Target, an HTH MerR-type domain-containing protein from Bacillus: MTTGDVKKVTGLTERTIRYYSELNLITPKRNNIGQIHLSRKDLLDLIKILNLKIVGKNFKFIGSLNLNELSIKDTSLQLDEMYNDLECVLISLNHLENSNDEDSILNALKLAHVVNDKYMMKRGYL

Starting design, an 88-residue minibinder: MESPAEFHRRFLRHKRRLAEAVKLGDRLPLEEKRRIYREGRALLREYRRRLAGVEARNPVVPDLGPAAHLFQVILDQLEGVIRRQERQ

Predicted starting complex, target first:
């Protein structure tokens, strides 16, 4: 699959794909006419990279990994954890709709703070 | 024997159960809250024990400190709900 084909289907730019190749996170090959081709393995590795970016891992951390030893299922477990954390926040907010006492507010605030600190503070946002 | 992935799913499932128990409060029987709490404590001890034995090369075993901390936060909230109901 060429980089142009991938862009058309997914919206991933050739620039982004080239950047990941330069970091040695993927190793695409050239065909007989010099076009860059992404193998099935390259496409699966892109999924792993993007899943880790979703949960807030930076390129320094991702670049330190051996993606061959990491399954897509391993990265999906990270997404499951993030989803579960957000579910817990939403449950606490739903409780506030029916119970607006100080303890319920502090519990919801504590949970939101811990989840925010876990996922968002590492990206430099306050 | 339970795989790391099966254990991880059980850990997440129980974290949600803890949050639901806190939300339900008095609508959940006291003995049910106590059972969820005791199971959560045992599960968190197992999680921390696995953390101590895990090799650092697996990225699925990540910032395990934050995960354990969040679980502990919700455990403490449920304990507060239990103790308040016990005083009623």
């Amino acid at each position: 699959m060429t980089t142009g084909d991938v862009k058309k289907v997914t919206g991933l730019t050739e620039r982004t794909i080239r950047y990941y190749s330069e970091l040695n996170l993927i190793t695409p090959k050239r065909n007989n006419i010099g076009q860059i081709h992404l193998s099935r393995k390259d496409l699966l590795d892109l999924i792993k990279i993007l899943n880790l970016k979703i949960v807030g891992k930076n390129f320094k951390f991702i670049g330190s990994l051996n993606l061959n030893e990491l399954s897509i299922k391993d990265t999906s477990l990270q997404l499951d954890e993030m989803y579960n954390d957000l579910e817990c926040v939403l449950i606490s907010l739903n409780h506030l709709e029916n119970s607006n006492d100080e303890d319920s507010i502090l519990n919801a605030l504590k949970l939101a703070h811990v989840v925010n600190d876990k996922y968002m503070m590492k990206r430099g946002y306050l | 024997m339970e795989s790391p992935a099966e254990f991880h799913r059980r850990f997440l499932r129980h974290k949600r159960r803890l949050a639901e128990a806190v939300k339900l409060g008095d609508r959940l029987p006291l003995e049910e809250k106590r059972r969820i709490y005791r199971e959560g404590r045992a599960l968190l001890r197992e999680y921390r024990r696995r953390l101590a034995g895990v090799e650092a090369r697996n990225p699925v075993v990540p910032d395990l400190g934050p995960a354990a901390h969040l679980f502990q936060v919700i455990l403490d909230q449920l304990e507060g709900v239990i103790r308040r109901q016990e005083r009623q």

The site lay mostly on target helices. The binder's first helix ran along the target from L77 to H95, crossing an acidic stretch that included D80, E81, D85 and E87. Its third helix covered target C88, L111, V114 and V115 and reached N107 and D103, while a binder loop rested against target F61, L65 and L70. All structures and outcomes here came from computational prediction, with nothing measured in an experiment. Each variant was made from the running best, initially the starting design, and compared with it.

## Variant 1: R16H+A67M

Binder R16, in the first helix, formed a salt bridge with target E87 and lay against I91. Binder A67, in the third helix, only grazed target E81 and K118. The pair was predicted to bind far worse and was dropped. No reliable bound arrangement emerged. Histidine may have lacked reach, or methionine may have lacked room, but the effects could not be separated.

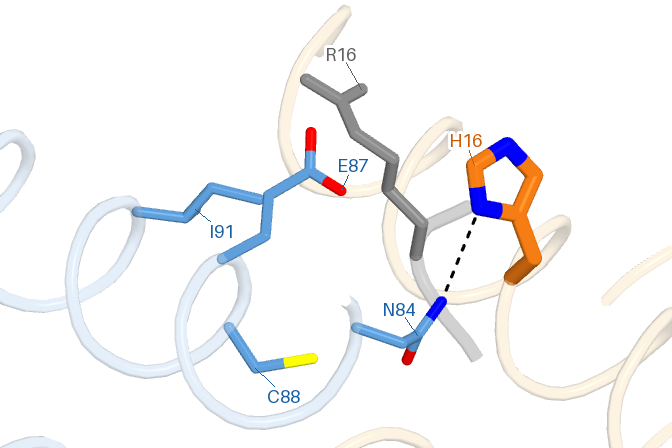
R16H, with the old side chain in gray, the new one in orange, and target N84, E87, C88 and I91 in blue. The close-ups each come from a single predicted structure, whose polar contacts are dashed; only those that persist from model to model count as bonds in the text.

## Variant 2: Q77L

In the binder's third helix, Q77 rested on target N107 and hydrogen-bonded to its backbone. Leucine was predicted to weaken binding greatly and was not kept. The binder could no longer be placed with confidence. Leucine is close to glutamine in size but lacks its amide, which suggests that the hydrogen bond was an important anchor.

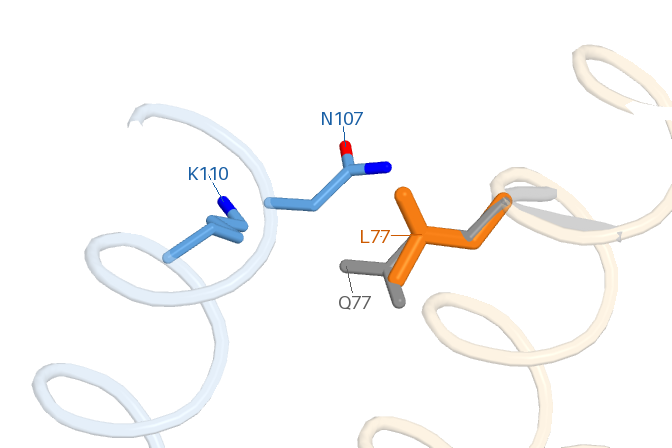
Q77L, laid onto the earlier design's pose, beside target N107 and K110.

## Variant 3: H69R

Binder H69, also in the third helix, made only marginal contact with target V114. With arginine, predicted binding was much weaker, so histidine stayed. The modelled complex was too uncertain to read, and the faint original contact did not explain so large a loss.

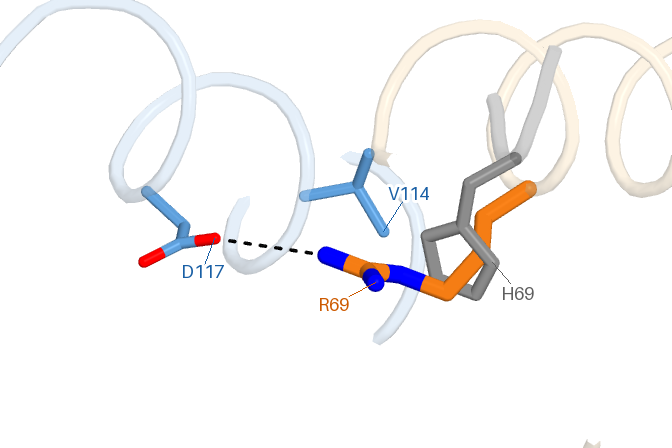
H69R near target V114 and D117.

## Variant 4: A67L+V73A

Both edits fell in the binder's third helix, where A67 brushed target E81 and K118, and V73 leaned on target K110. Together they were predicted to diminish binding sharply, and the starting design remained the running best. There was no dependable model of the new contacts. As in variant 1, enlarging A67 may have crowded the interface, although trimming V73 could also have cost packing.

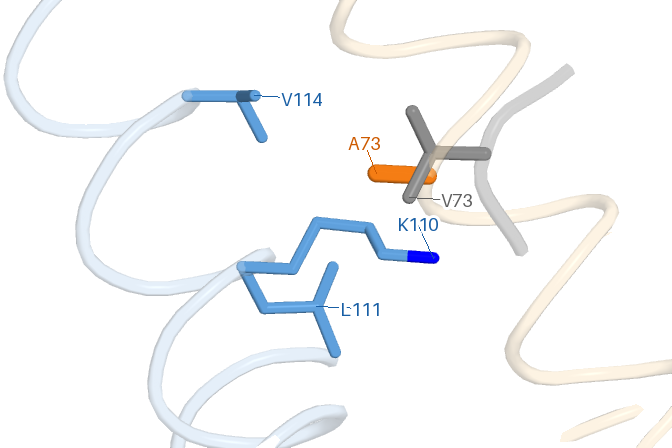
V73A with target K110, L111 and V114.

## Variant 5: K23A

Binder K23, late in the first helix, lay against target I91 and H95. The alanine variant was predicted to bind far better and became the running best. A23 still touched target H95 and gained a backbone hydrogen bond to it. Removing the long, charged side chain probably let the main chain settle closer to the target.

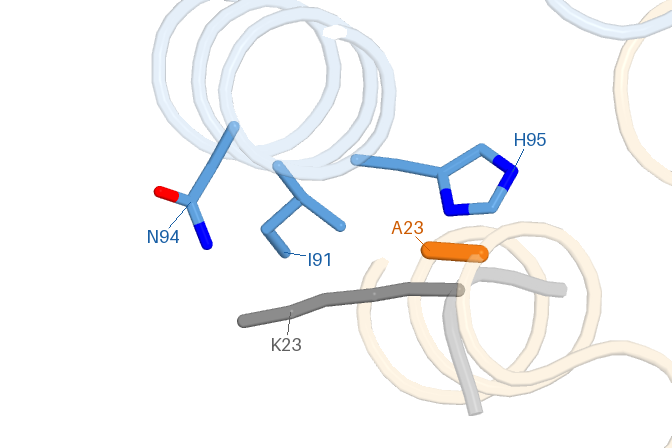
K23A with target I91, N94 and H95.

## Variant 6: R16I+D63E

Binder R16 still paired with target E87 and touched I91, while D63 in the binder loop now only skimmed target K57. Predicted binding was about the same, and neither edit was adopted. I16 nestled against target N84, E87 and I91, binder K15 gained contact with target C88, and binder E63 stayed peripheral. The added packing may have offset the lost salt bridge.

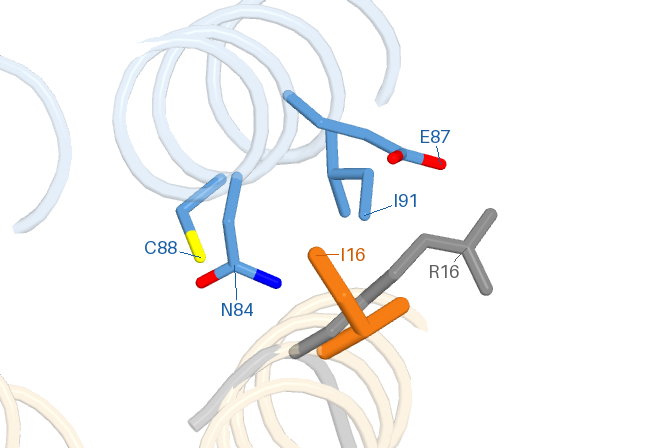
R16I among target N84, E87, C88 and I91.

## Variant 7: A23H

Binder A23 met target H95 through packing and a backbone hydrogen bond. Histidine was predicted to weaken binding, so alanine was retained. H23 preserved those interactions and also reached target I91 and S92, but binder A19 lost contact with I91. The ring may have propped the helix away from the target, gaining contacts at a neighbor's expense.

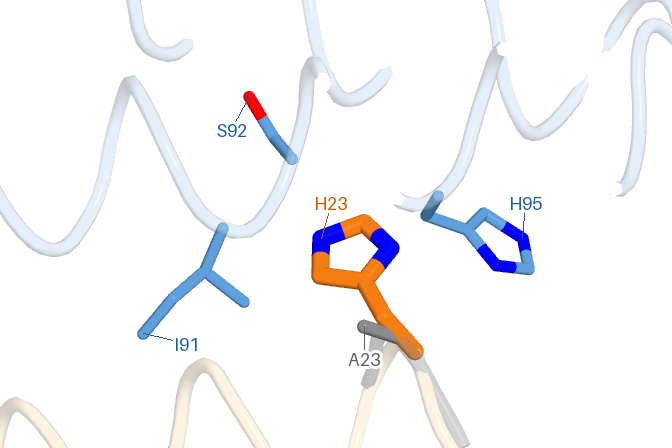
A23H beside target I91, S92 and H95.

## Variant 8: K15L+P62R

In the binder's first helix, K15 hydrogen-bonded to target N84 and formed a salt bridge with D85, though it sat near the target's like-charged K118. Binder P62, in the loop, had no stable partner. This variant was predicted to bind worse and was set aside.

L15 touched target C88, and R62 grazed target F61. Elsewhere, binder H8 gained a hydrogen bond to target E81, binder V73 reached target V114, and binder L12 left target D80. Losing lysine's polar bonds plausibly outweighed the gains, but replacing proline may also have loosened the loop.

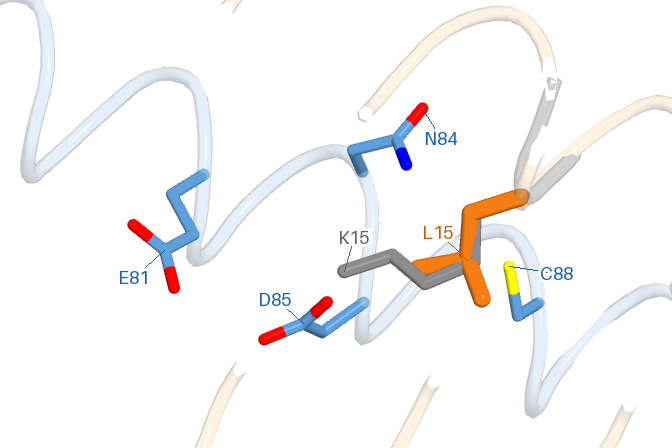
K15L with target E81, N84, D85 and C88.

## Variant 9: P59R+P66E

Binder P59, in the loop, rested on target L65, and binder P66, in the third helix, on target K118. Predicted binding hardly changed, and the running best stood. Both contacts survived, while R59 added a hydrogen bond to the backbone of target S64 and E66 a salt bridge with target K122. Such polar bonds compete with water, which may be why they brought no net benefit.

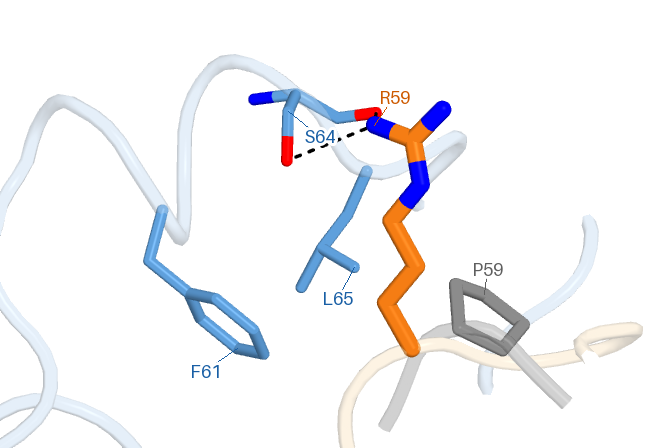
P59R near target F61, S64 and L65.

## Variant 10: L12F

Binder L12, in the first helix, fitted against target D80, E81 and N84, with a backbone hydrogen bond to N84. Phenylalanine was predicted to diminish binding and was discarded. F12 kept these interactions and extended to target L77, while binder E20 settled on target I91 and binder K15 was no longer near target K118. These contacts did not explain the loss, though a rigid ring may suit this polar patch poorly.

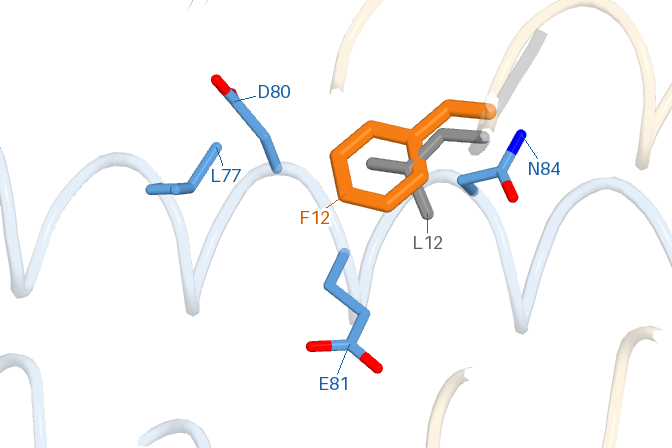
L12F against target L77, D80, E81 and N84.

## Variant 11: R13V+R16N

In the binder's first helix, R13 had no lasting target contact, whereas R16 engaged target E87 and I91. Predicted binding was weaker, and both arginines stayed. V13 remained off the interface. N16 hydrogen-bonded to target N84 and E87 but lost the salt bridge and the packing against I91, although binder K15 and E20 gained contact with target C88 and I91, respectively. Asparagine may have been too short and polar, and both new residues are also poorer helix formers than arginine.

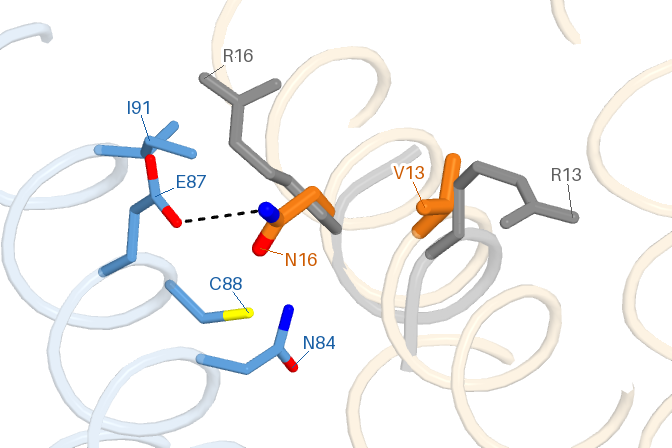
R13V+R16N with target N84, E87, C88 and I91.

## Variant 12: P66A+H69N

Along the binder's third helix, P66 touched target K118 and H69 brushed target V114. The variant was predicted to bind about as well as the running best and was not carried forward. A66 and N69 reproduced the old contacts. Position 69 therefore seemed to tolerate a small neutral residue much more readily than the long, charged arginine.

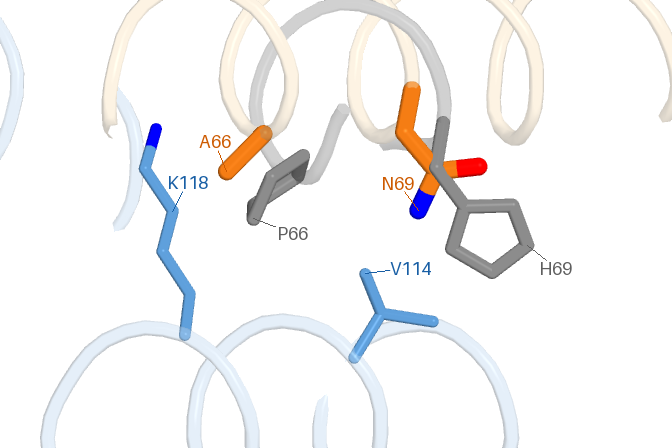
P66A+H69N beside target V114 and K118.

## Variant 13: R13N

This edit changed binder R13 alone, a first-helix residue with no consistent partner on the target. Predicted binding was essentially unchanged, so arginine remained. N13 found no partner either, and binder P59 lost contact with target L65. Tolerance here hinted that R16N caused the loss in variant 11, although R13V was never tried alone.

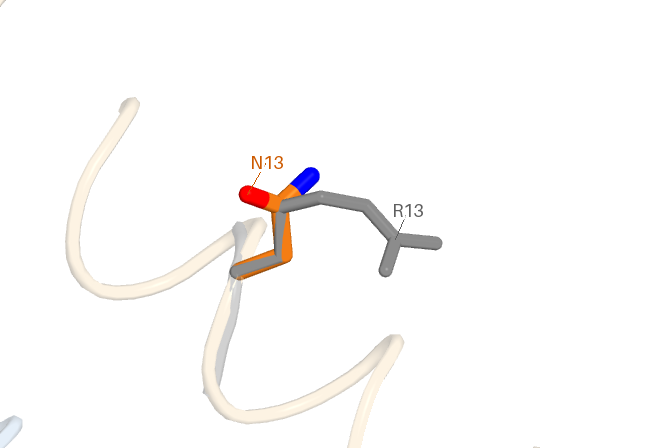
R13N, with no target residue close enough to be drawn.

## Variant 14: L12Y+I74Y

Binder L12 sat against target D80, E81 and N84, and binder I74, in the third helix, against target C88 and L111. The tyrosines were predicted to weaken binding severely and were dropped. The complex could not be modelled reliably. A bulky ring with a hydroxyl might fit the nonpolar patch at position 74 poorly, but an aromatic at position 12 had already been unfavorable, so either edit could have contributed.

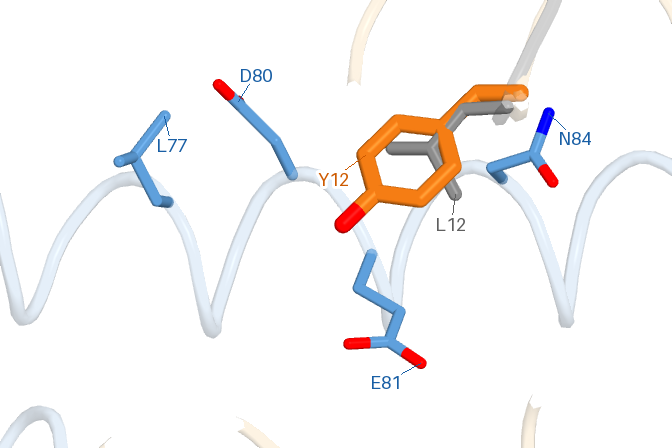
L12Y with target L77, D80, E81 and N84.

## Variant 15: E20Q+P66E

Binder E20, in the first helix, scarcely reached target I91, while binder P66 lay on target K118. Predicted binding stayed level, and neither edit was kept. Q20 remained marginal, E66 held target K118 and again paired with K122, and binder R16 added packing against target E87. As in variant 9, the extra salt bridge appeared to offer little.

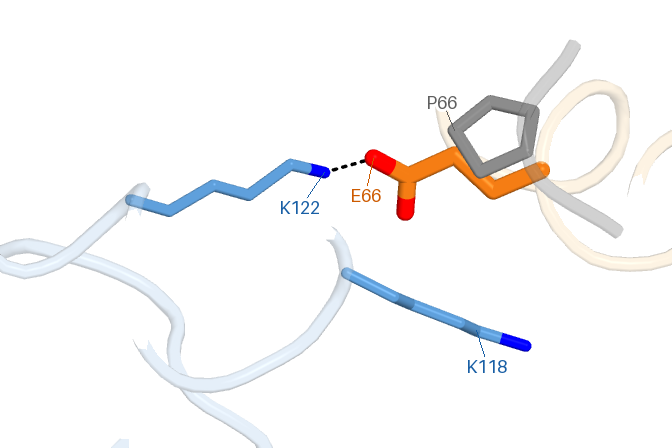
P66E near target K118 and K122.

## Variant 16: L70V+I74L

In the binder's third helix, L70 contacted target D85, L111, V114 and V115, and I74 contacted target C88 and L111. The pair was predicted to bind similarly, leaving the running best in place. V70 retained only target D85 and V115, while L74 kept isoleucine's partners. This face apparently tolerated modest changes in shape when its side chains stayed aliphatic.

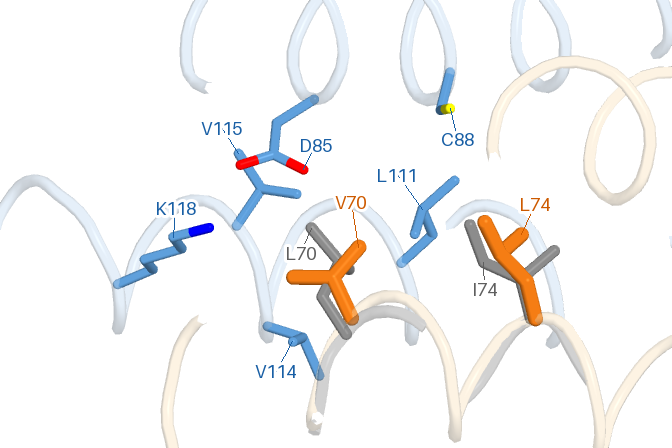
L70V+I74L among target D85, C88, L111, V114, V115 and K118.

## Variant 17: R16K+V61F

Binder R16 formed its salt bridge with target E87 and touched I91, while V61 in the binder loop made no persistent contact. The edits were predicted to strengthen binding, and this variant became the running best.

K16 kept the salt bridge and lay along target E87 and I91. The binder's new F61 rested on target L77 and made a backbone hydrogen bond to target Q78. Binder V60 also gained contact with target L52 and F61, as did binder K15 with target C88. A better-seated loop was a plausible cause, but neither edit was tested alone.

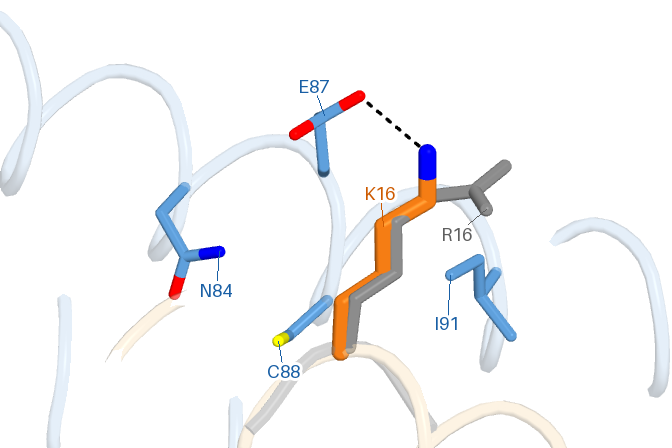
R16K with target N84, E87, C88 and I91.

## The final design

The overall best carried R16K+K23A+V61F and was predicted to bind far better than the starting design.

Final sequence: MESPAEFHRRFLRHKKRLAEAVALGDRLPLEEKRRIYREGRALLREYRRRLAGVEARNPVFPDLGPAAHLFQVILDQLEGVIRRQERQ

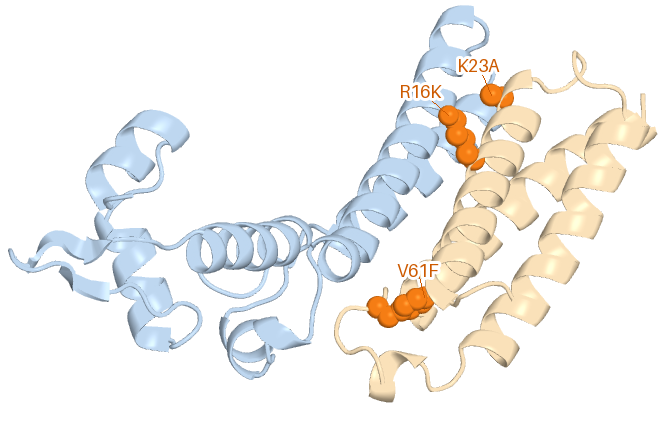
The whole final complex, with the target in pale blue, the binder in pale orange, and side chains that differ from the start as orange spheres.

## What this target wants from a binder

On the binder's first helix, the predictions favored a small residue at position 23, where alanine allowed a backbone hydrogen bond to target H95. They preferred leucine to an aromatic at position 12. Paired edits suggested keeping K15 against target N84 and D85, and giving position 16 enough nonpolar reach to meet target I91, with or without a positive charge.

In the binder loop, the favored design placed V60 against target L52, F61, L65 and L70, with a phenylalanine at position 61 against target L77, although that edit shared its credit with R16K. On the third helix, the predictions supported aliphatic side chains at positions 70 and 74 over the patch around target L111, and Q77 for its hydrogen bond to the backbone of target N107.

The changes to avoid were bulk at binder position 23, arginine at 69 and leucine at 77. Larger residues at 67, alanine at 73 and tyrosine at 74 were suspect, though seen only in pairs. Extra polar bonds from binder positions 59 and 66 brought no predicted gain.